The target is the phosphocarrier protein HPr from Enterococcus faecalis.

Target sequence: MEKKEFHIVAETGIHARPATLLVQTASKFNSDINLEYKGKSVNLKSIMGVMSLGVGQGSDVTITVDGADEAEGMAAIVETLQKEGLAE

Starting binder sequence: QQYPDKQQSAAEKAASLAKFERIGSAVLRKIDAGEYYDALDLIDAGRRYAANQPVPQSSRRMWLDLLDYIEGVSLERMAQ

Modelled complex:
């Protein structure tokens, strides 16, 4: 299981654009991928789950990737967050 | 005459969310496959569905914002 914490810097928080980019990235991998915020966890492959979590700018979130491709999945998520300016 | 109350049963709310989840997932799959005309059709269907659900306005706005964003992505890629 890969687990990392991220500080969200995207101006809107995790809203339409960040949510779409994260879900599209996560959906490429077979691992179970979850996004946790304030003790609530959602499947990072669920666009409505991610959108409804209500993550604001400046929030800290935890992402877990658990499965056969977990290393590649986490690396891709980190790249998406950094390249698109969504998290530090 | 129906009495759609935003305080409808939890089952009705869950069904609306589940259907919107399926629509959103389908649109994202179409975009990922480069099927932009199909994505636009699903976006239009998603907007009609969102307009008719007994959900809070903040939830409806969230759904519409998502569809607006992915419509913009679809149109931009079709222009290339």
């Amino acid at each position: 299981m890969e687990k990392k914490e991220f500080h969200i810097v995207a101006e809107t928080g995790i809203h339409a654009r960040p949510a779409t980019l994260l879900v599209q990235t996560a959906s490429k991998f077979n691992s179970d991928i979850n996004l946790e915020y304030k003790g609530k966890s959602v499947n990072l492959k669920s666009i409505m789950g991610v959108m409804s979590l209500g993550v604001g700018q400046g929030s800290d979130v935890t992402i877990t990737v658990d499965g056969a491709d977990e290393a590649e999945g986490m690396a891709a998520i980190v790249e998406t967050l950094q390249k698109e300016g969504l998290a530090e | 005459q129906q009495y759609p109350d935003k305080q409808q049963s939890a089952a009705e709310k869950a069904a609306s969310l589940a259907k919107f989840e399926r629509i959103g997932s389908a649109v994202l799959r179409k975009i990922d496959a480069g099927e932009y005309y199909d994505a636009l059709d699903l976006i239009d269907a998603g907007r009609r569905y969102a307009a008719n659900q007994p959900v809070p306005q903040s939830s409806r706005r969230m759904w519409l914002d998502l569809l607006d964003y992915i419509e913009g992505v679809s149109l931009e890629r079709m222009a290339q």

All structures and binding outcomes described here are computational predictions, and none has been measured experimentally.

The first mutant carries p.Tyr69Glu in helix 3 of the binder, where the tyrosine rests against target Ala16, Arg17 and Thr20. With this mutation, predicted affinity falls below that of the parent, meaning the best design so far (here the starting sequence). The mutant cannot be placed reliably on the target, so its contacts are unknown. Glutamate could in principle pair with target Arg17, but its charge apparently does not make up for the lost aromatic surface.

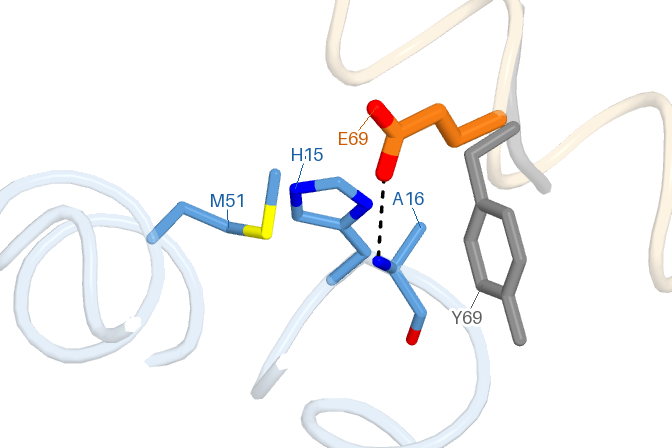
The p.Tyr69Glu site, with the parent overlaid on the mutant's pose, shows the old side chain in gray, the new one in orange and target His15, Ala16 and Met51 in blue. These views use one predicted model apiece and draw its polar contacts as dashes; some don't hold up in repeat predictions, and the text doesn't count them.

Mutation p.Leu66Tyr replaces a helix 3 leucine that contacts target Ala16 and Ile47. The binder bearing it is predicted to engage the target less tightly than the parent does. No dependable binding geometry emerges. A plausible explanation is that the long, rigid phenol fits poorly in a nonpolar space suited to leucine.

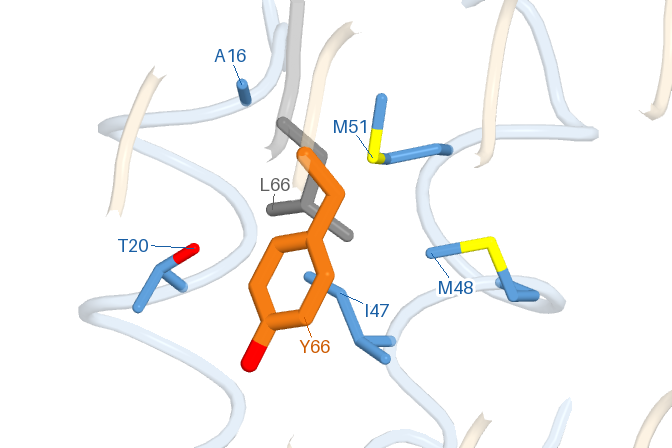
Mutation p.Leu66Tyr is shown with target Ala16, Thr20, Ile47, Met48 and Met51.

In p.Tyr69Leu, the binder ring that lies against target Ala16, Arg17 and Thr20 gives way to a branched aliphatic side chain. The computed outcome is a large loss of binding. The complex is too uncertain for contacts to be assigned, but the result suggests that hydrophobicity alone cannot replace the reach and flat face of tyrosine.

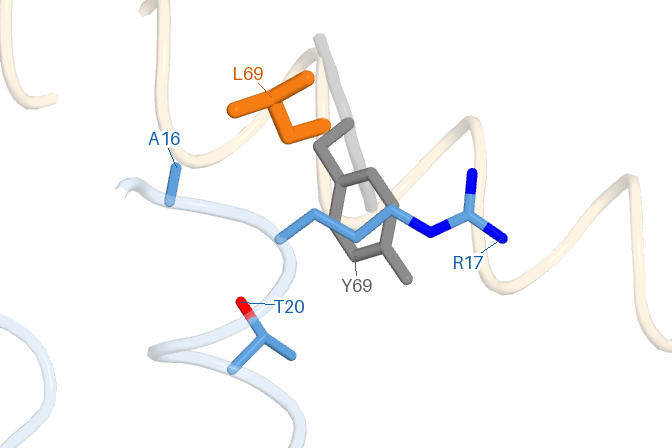
Mutation p.Tyr69Leu is shown with target Ala16, Arg17 and Thr20.

Mutation p.Gly24Ala adds a methyl group in helix 1, where the glycine only grazes target Ile47. Set against the parent, this mutant shows superior predicted binding and becomes the new parent. Ala24 still makes only marginal contact with Ile47. Elsewhere, binder Leu17 gains contact with target Met48, while binder Glu21 loses its hydrogen bond to the Met48 backbone and binder Leu28 its packing against Ile47. These shifts do not clearly explain the gain, which may instead reflect alanine's greater tendency to form a helix.

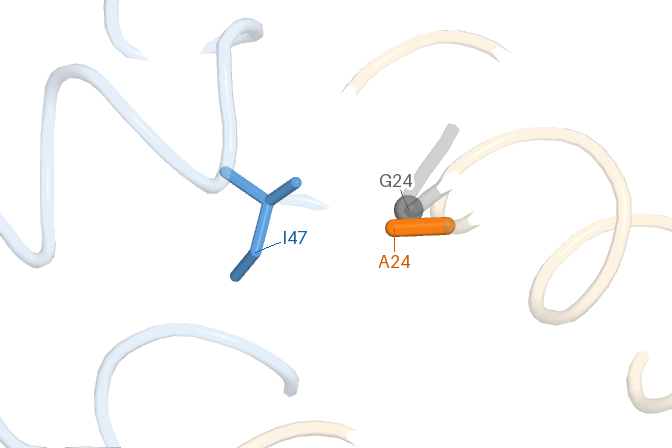
Mutation p.Gly24Ala is shown beside target Ile47.

At the same position, p.Ala24Trp puts an indole in place of the methyl that brushes target Ile47. With the binder so modified, its predicted affinity holds steady, and the parent keeps alanine. Trp24 lies against target Thr20, Val23 and Ile47. Binder Glu21 also contacts Ile47 and recovers its bond to the target Met48 backbone, and binder Leu28 reaches target Thr20. The added contact may be offset by the cost of accommodating so large a ring.

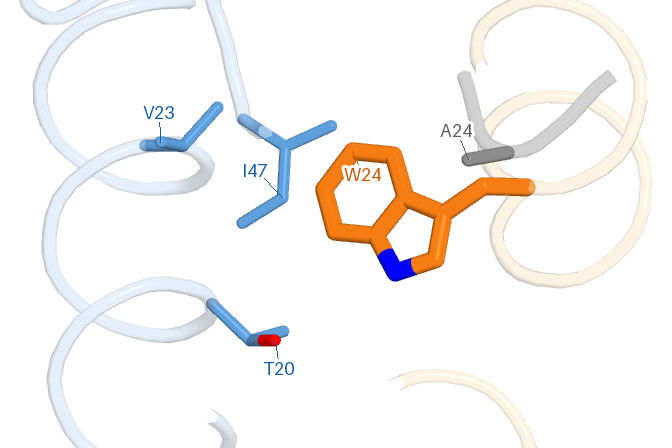
Mutation p.Ala24Trp is shown with target Thr20, Val23 and Ile47.

Mutation p.Leu66Gln introduces an amide in helix 3, where the parent's leucine sits against target Ile47. The resulting binder is expected to engage the target far less tightly than the parent does. It adopts no trustworthy pose. Burying a polar amide without hydrogen-bond partners is costly, and together with the tyrosine mutant this suggests that position 66 needs both nonpolar character and moderate size.

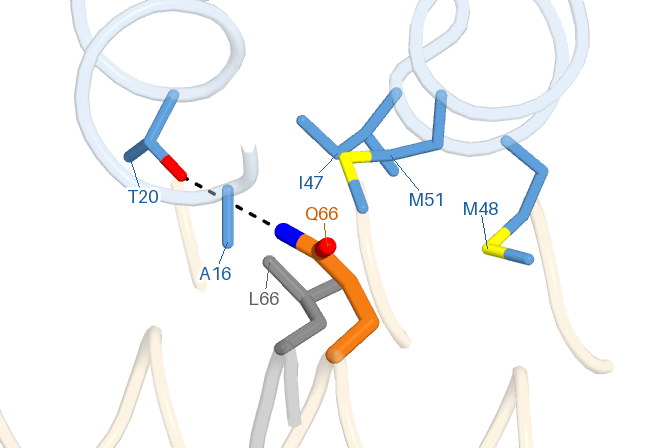
Mutation p.Leu66Gln is shown with target Ala16, Thr20, Ile47, Met48 and Met51.

In p.Asp32Glu, a helix 1 side chain that hydrogen-bonds to target Gln24 is lengthened by one methylene. The outcome is no real change in predicted binding, and the parent keeps aspartate. Glu32 leans against Gln24 without forming the hydrogen bond, which suggests that this particular bond contributes little or that the new contact compensates for it.

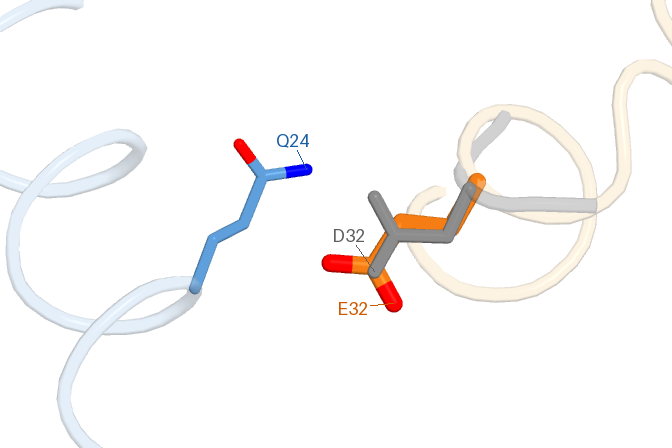
Mutation p.Asp32Glu is shown beside target Gln24.

Mutation p.Glu21Asp shortens a helix 1 residue that hydrogen-bonds to target Ser46 and the backbone of target Ile47, and also touches target Met48. Compared with the parent, the mutant has superior modelled binding, and it is carried forward with both Ala24 and Asp21. The aspartate keeps the Ser46 bond and the Met48 contact, but its backbone partner is now Met48. Target Ser46 lies in a loop just before the helix bearing Ile47 and Met48, and a shorter, less flexible side chain probably meets this polar site at a lower entropic cost.

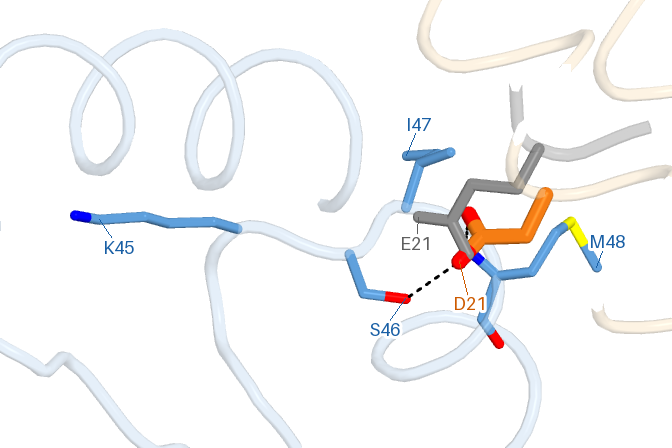
Mutation p.Glu21Asp is shown with target Lys45, Ser46, Ile47 and Met48.

Mutation p.Trp63Phe reduces the size of a helix 3 ring that, in the current parent, only skims target Met48. Through this change the computed affinity stays level, so tryptophan is retained. Phe63 settles against Met48 and binder Met62 gains contact with target Ser52, but binder Leu17 loses its packing against Met48. The gains and the loss may roughly cancel.

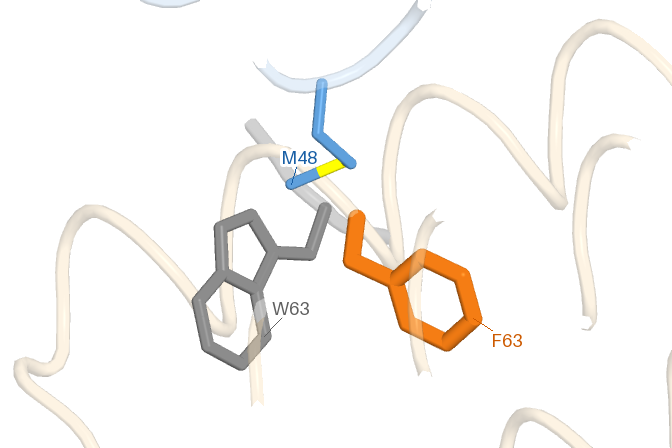
Mutation p.Trp63Phe is shown beside target Met48.

In p.Leu28Tyr, a phenol replaces a helix 1 leucine that lightly touches target Thr20, Val23, Gln24 and Ile47. The binder bearing it is predicted to hold the target much less tightly than the parent does. No reliable arrangement of the complex is obtained. Although its contacts are light, the leucine faces several target residues, and a larger, rigid side chain may keep the two surfaces from closing.

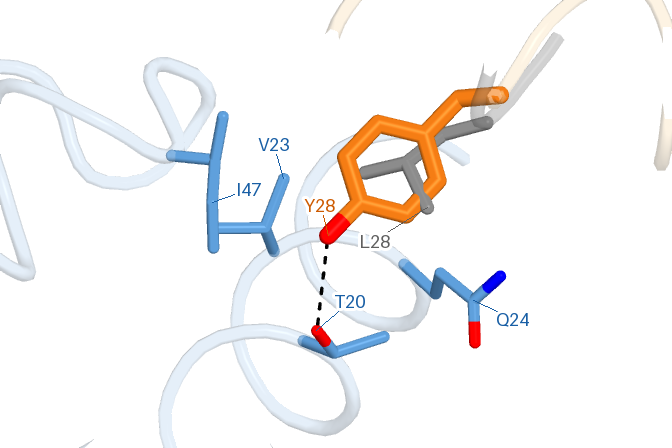
Mutation p.Leu28Tyr is shown with target Thr20, Val23, Gln24 and Ile47.

Mutation p.Ser25Val places a β-branched side chain in helix 1, where the serine makes glancing contact with target Ile47. The predicted outcome is a loss of binding. Val25 instead grazes target Ser27 and Lys45. Binder Leu66 and Ile70 gain contact with target Thr20, while binder Phe20 and Asp21 lose their packing against target Met48, and Leu66 leaves target Met51. The valine appears to shift the binder on the target at the expense of the methionine contacts.

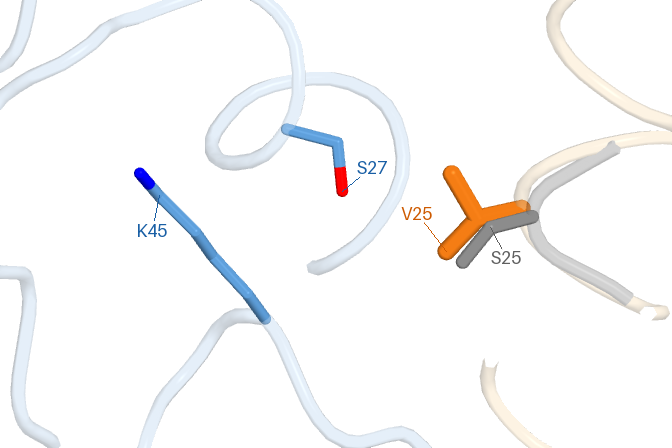
Mutation p.Ser25Val is shown with target Ser27 and Lys45, with the parent overlaid on the mutant's pose.

Mutation p.Asp32His exchanges a helix 1 carboxylate, which in this parent just reaches target Gln24, for an imidazole. Set against the parent, the mutant is inferior in predicted binding. His32 has no consistent target partner, although binder Leu28 gains contact with target Ile47 and binder Asp65 with target His15. Since glutamate is tolerated here, the loss of negative charge is a possible cause.

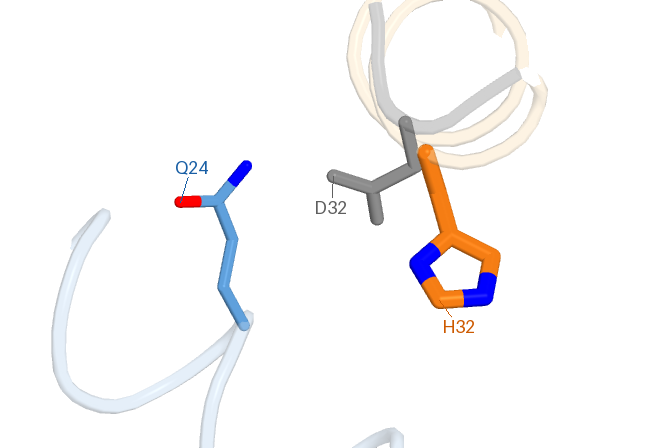
Mutation p.Asp32His is shown with target Gln24.

In p.Tyr69His, a smaller, more polar ring replaces the helix 3 tyrosine that covers target Ala16, Arg17 and Thr20. With this modification, the binder's expected affinity falls. His69 keeps the contacts with Ala16 and Arg17 but not that with Thr20, and binder Leu66 parts from target Met51. Binder Leu28 newly touches target Val23, and binder Asp32 forms a salt bridge with target Lys28, but these evidently do not compensate. Like glutamate and leucine, histidine probably covers this patch less completely than tyrosine.

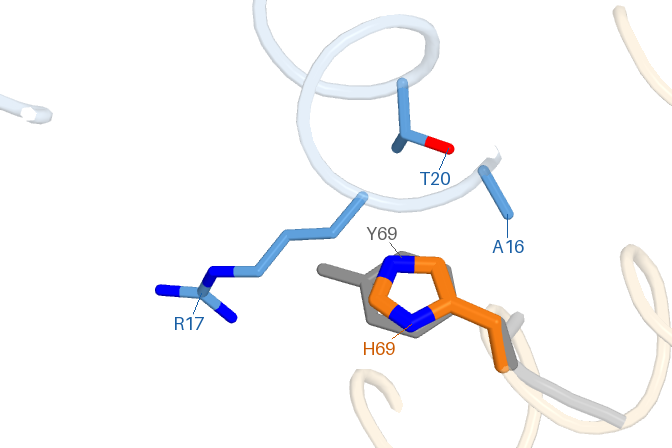
Mutation p.Tyr69His is shown with target Ala16, Arg17 and Thr20.

Mutation p.Asp21Asn neutralizes the helix 1 residue that hydrogen-bonds to target Ser46 and the backbone of target Met48, while also resting against that methionine. The binder bearing it is predicted to engage the target more tightly than the parent does, and it becomes the parent. Asn21 preserves all these interactions, while binder Leu28 gains contact with target Ile47 and binder Leu66 loses contact with target Met51. The contacts alone do not account for the gain. A neutral amide may simply be easier to withdraw from water than a carboxylate of the same length.

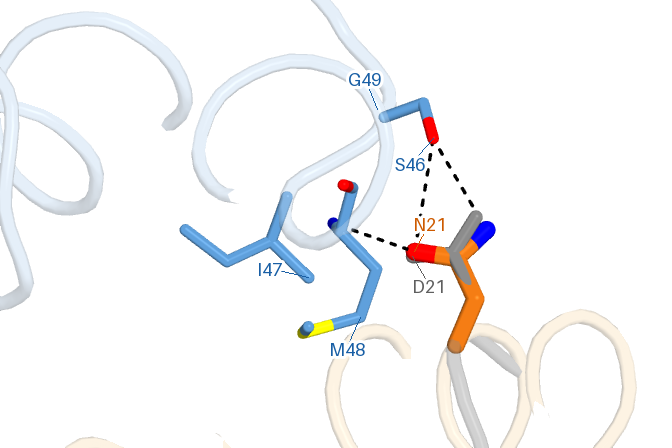
Mutation p.Asp21Asn is shown with target Ser46, Ile47, Met48 and Gly49.

The best design overall differs from the starting sequence by p.Glu21Asn and p.Gly24Ala. Its predicted binding is far better than that of the start, and its interface is modelled with moderate confidence.

Final binder sequence: QQYPDKQQSAAEKAASLAKFNRIASAVLRKIDAGEYYDALDLIDAGRRYAANQPVPQSSRRMWLDLLDYIEGVSLERMAQ

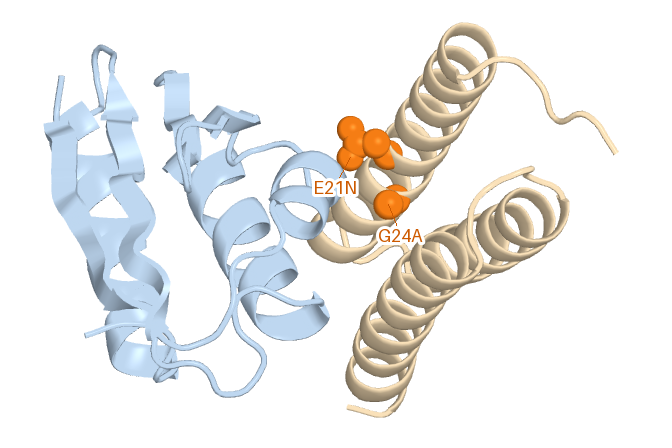
The final complex is shown with the target in pale blue, the binder in pale orange and the side chains that differ from the start as orange spheres.

The predictions favor a binder that covers the target's helical face with mostly nonpolar side chains from helices 1 and 3. Binder Leu17, Phe20 and Met62 gather around target Met48, with Met62 also reaching target Met51. Binder Leu28 and Leu66 meet target Ile47, Leu66 also touches target Ala16, and binder Tyr69 spans target Ala16, Arg17 and Thr20. Among the polar positions, binder residue 21 does best as a short, neutral asparagine bonded to target Ser46 and the Met48 backbone, and residue 32 as an acidic side chain near target Gln24.

Alanine is preferred to glycine at binder position 24, whereas tryptophan there, or phenylalanine at 63, adds local contact without improving predicted binding. The predictions argue against replacing Tyr69 with glutamate, leucine or histidine, and against tyrosine at 28 or 66, glutamine at 66, valine at 25 and histidine at 32.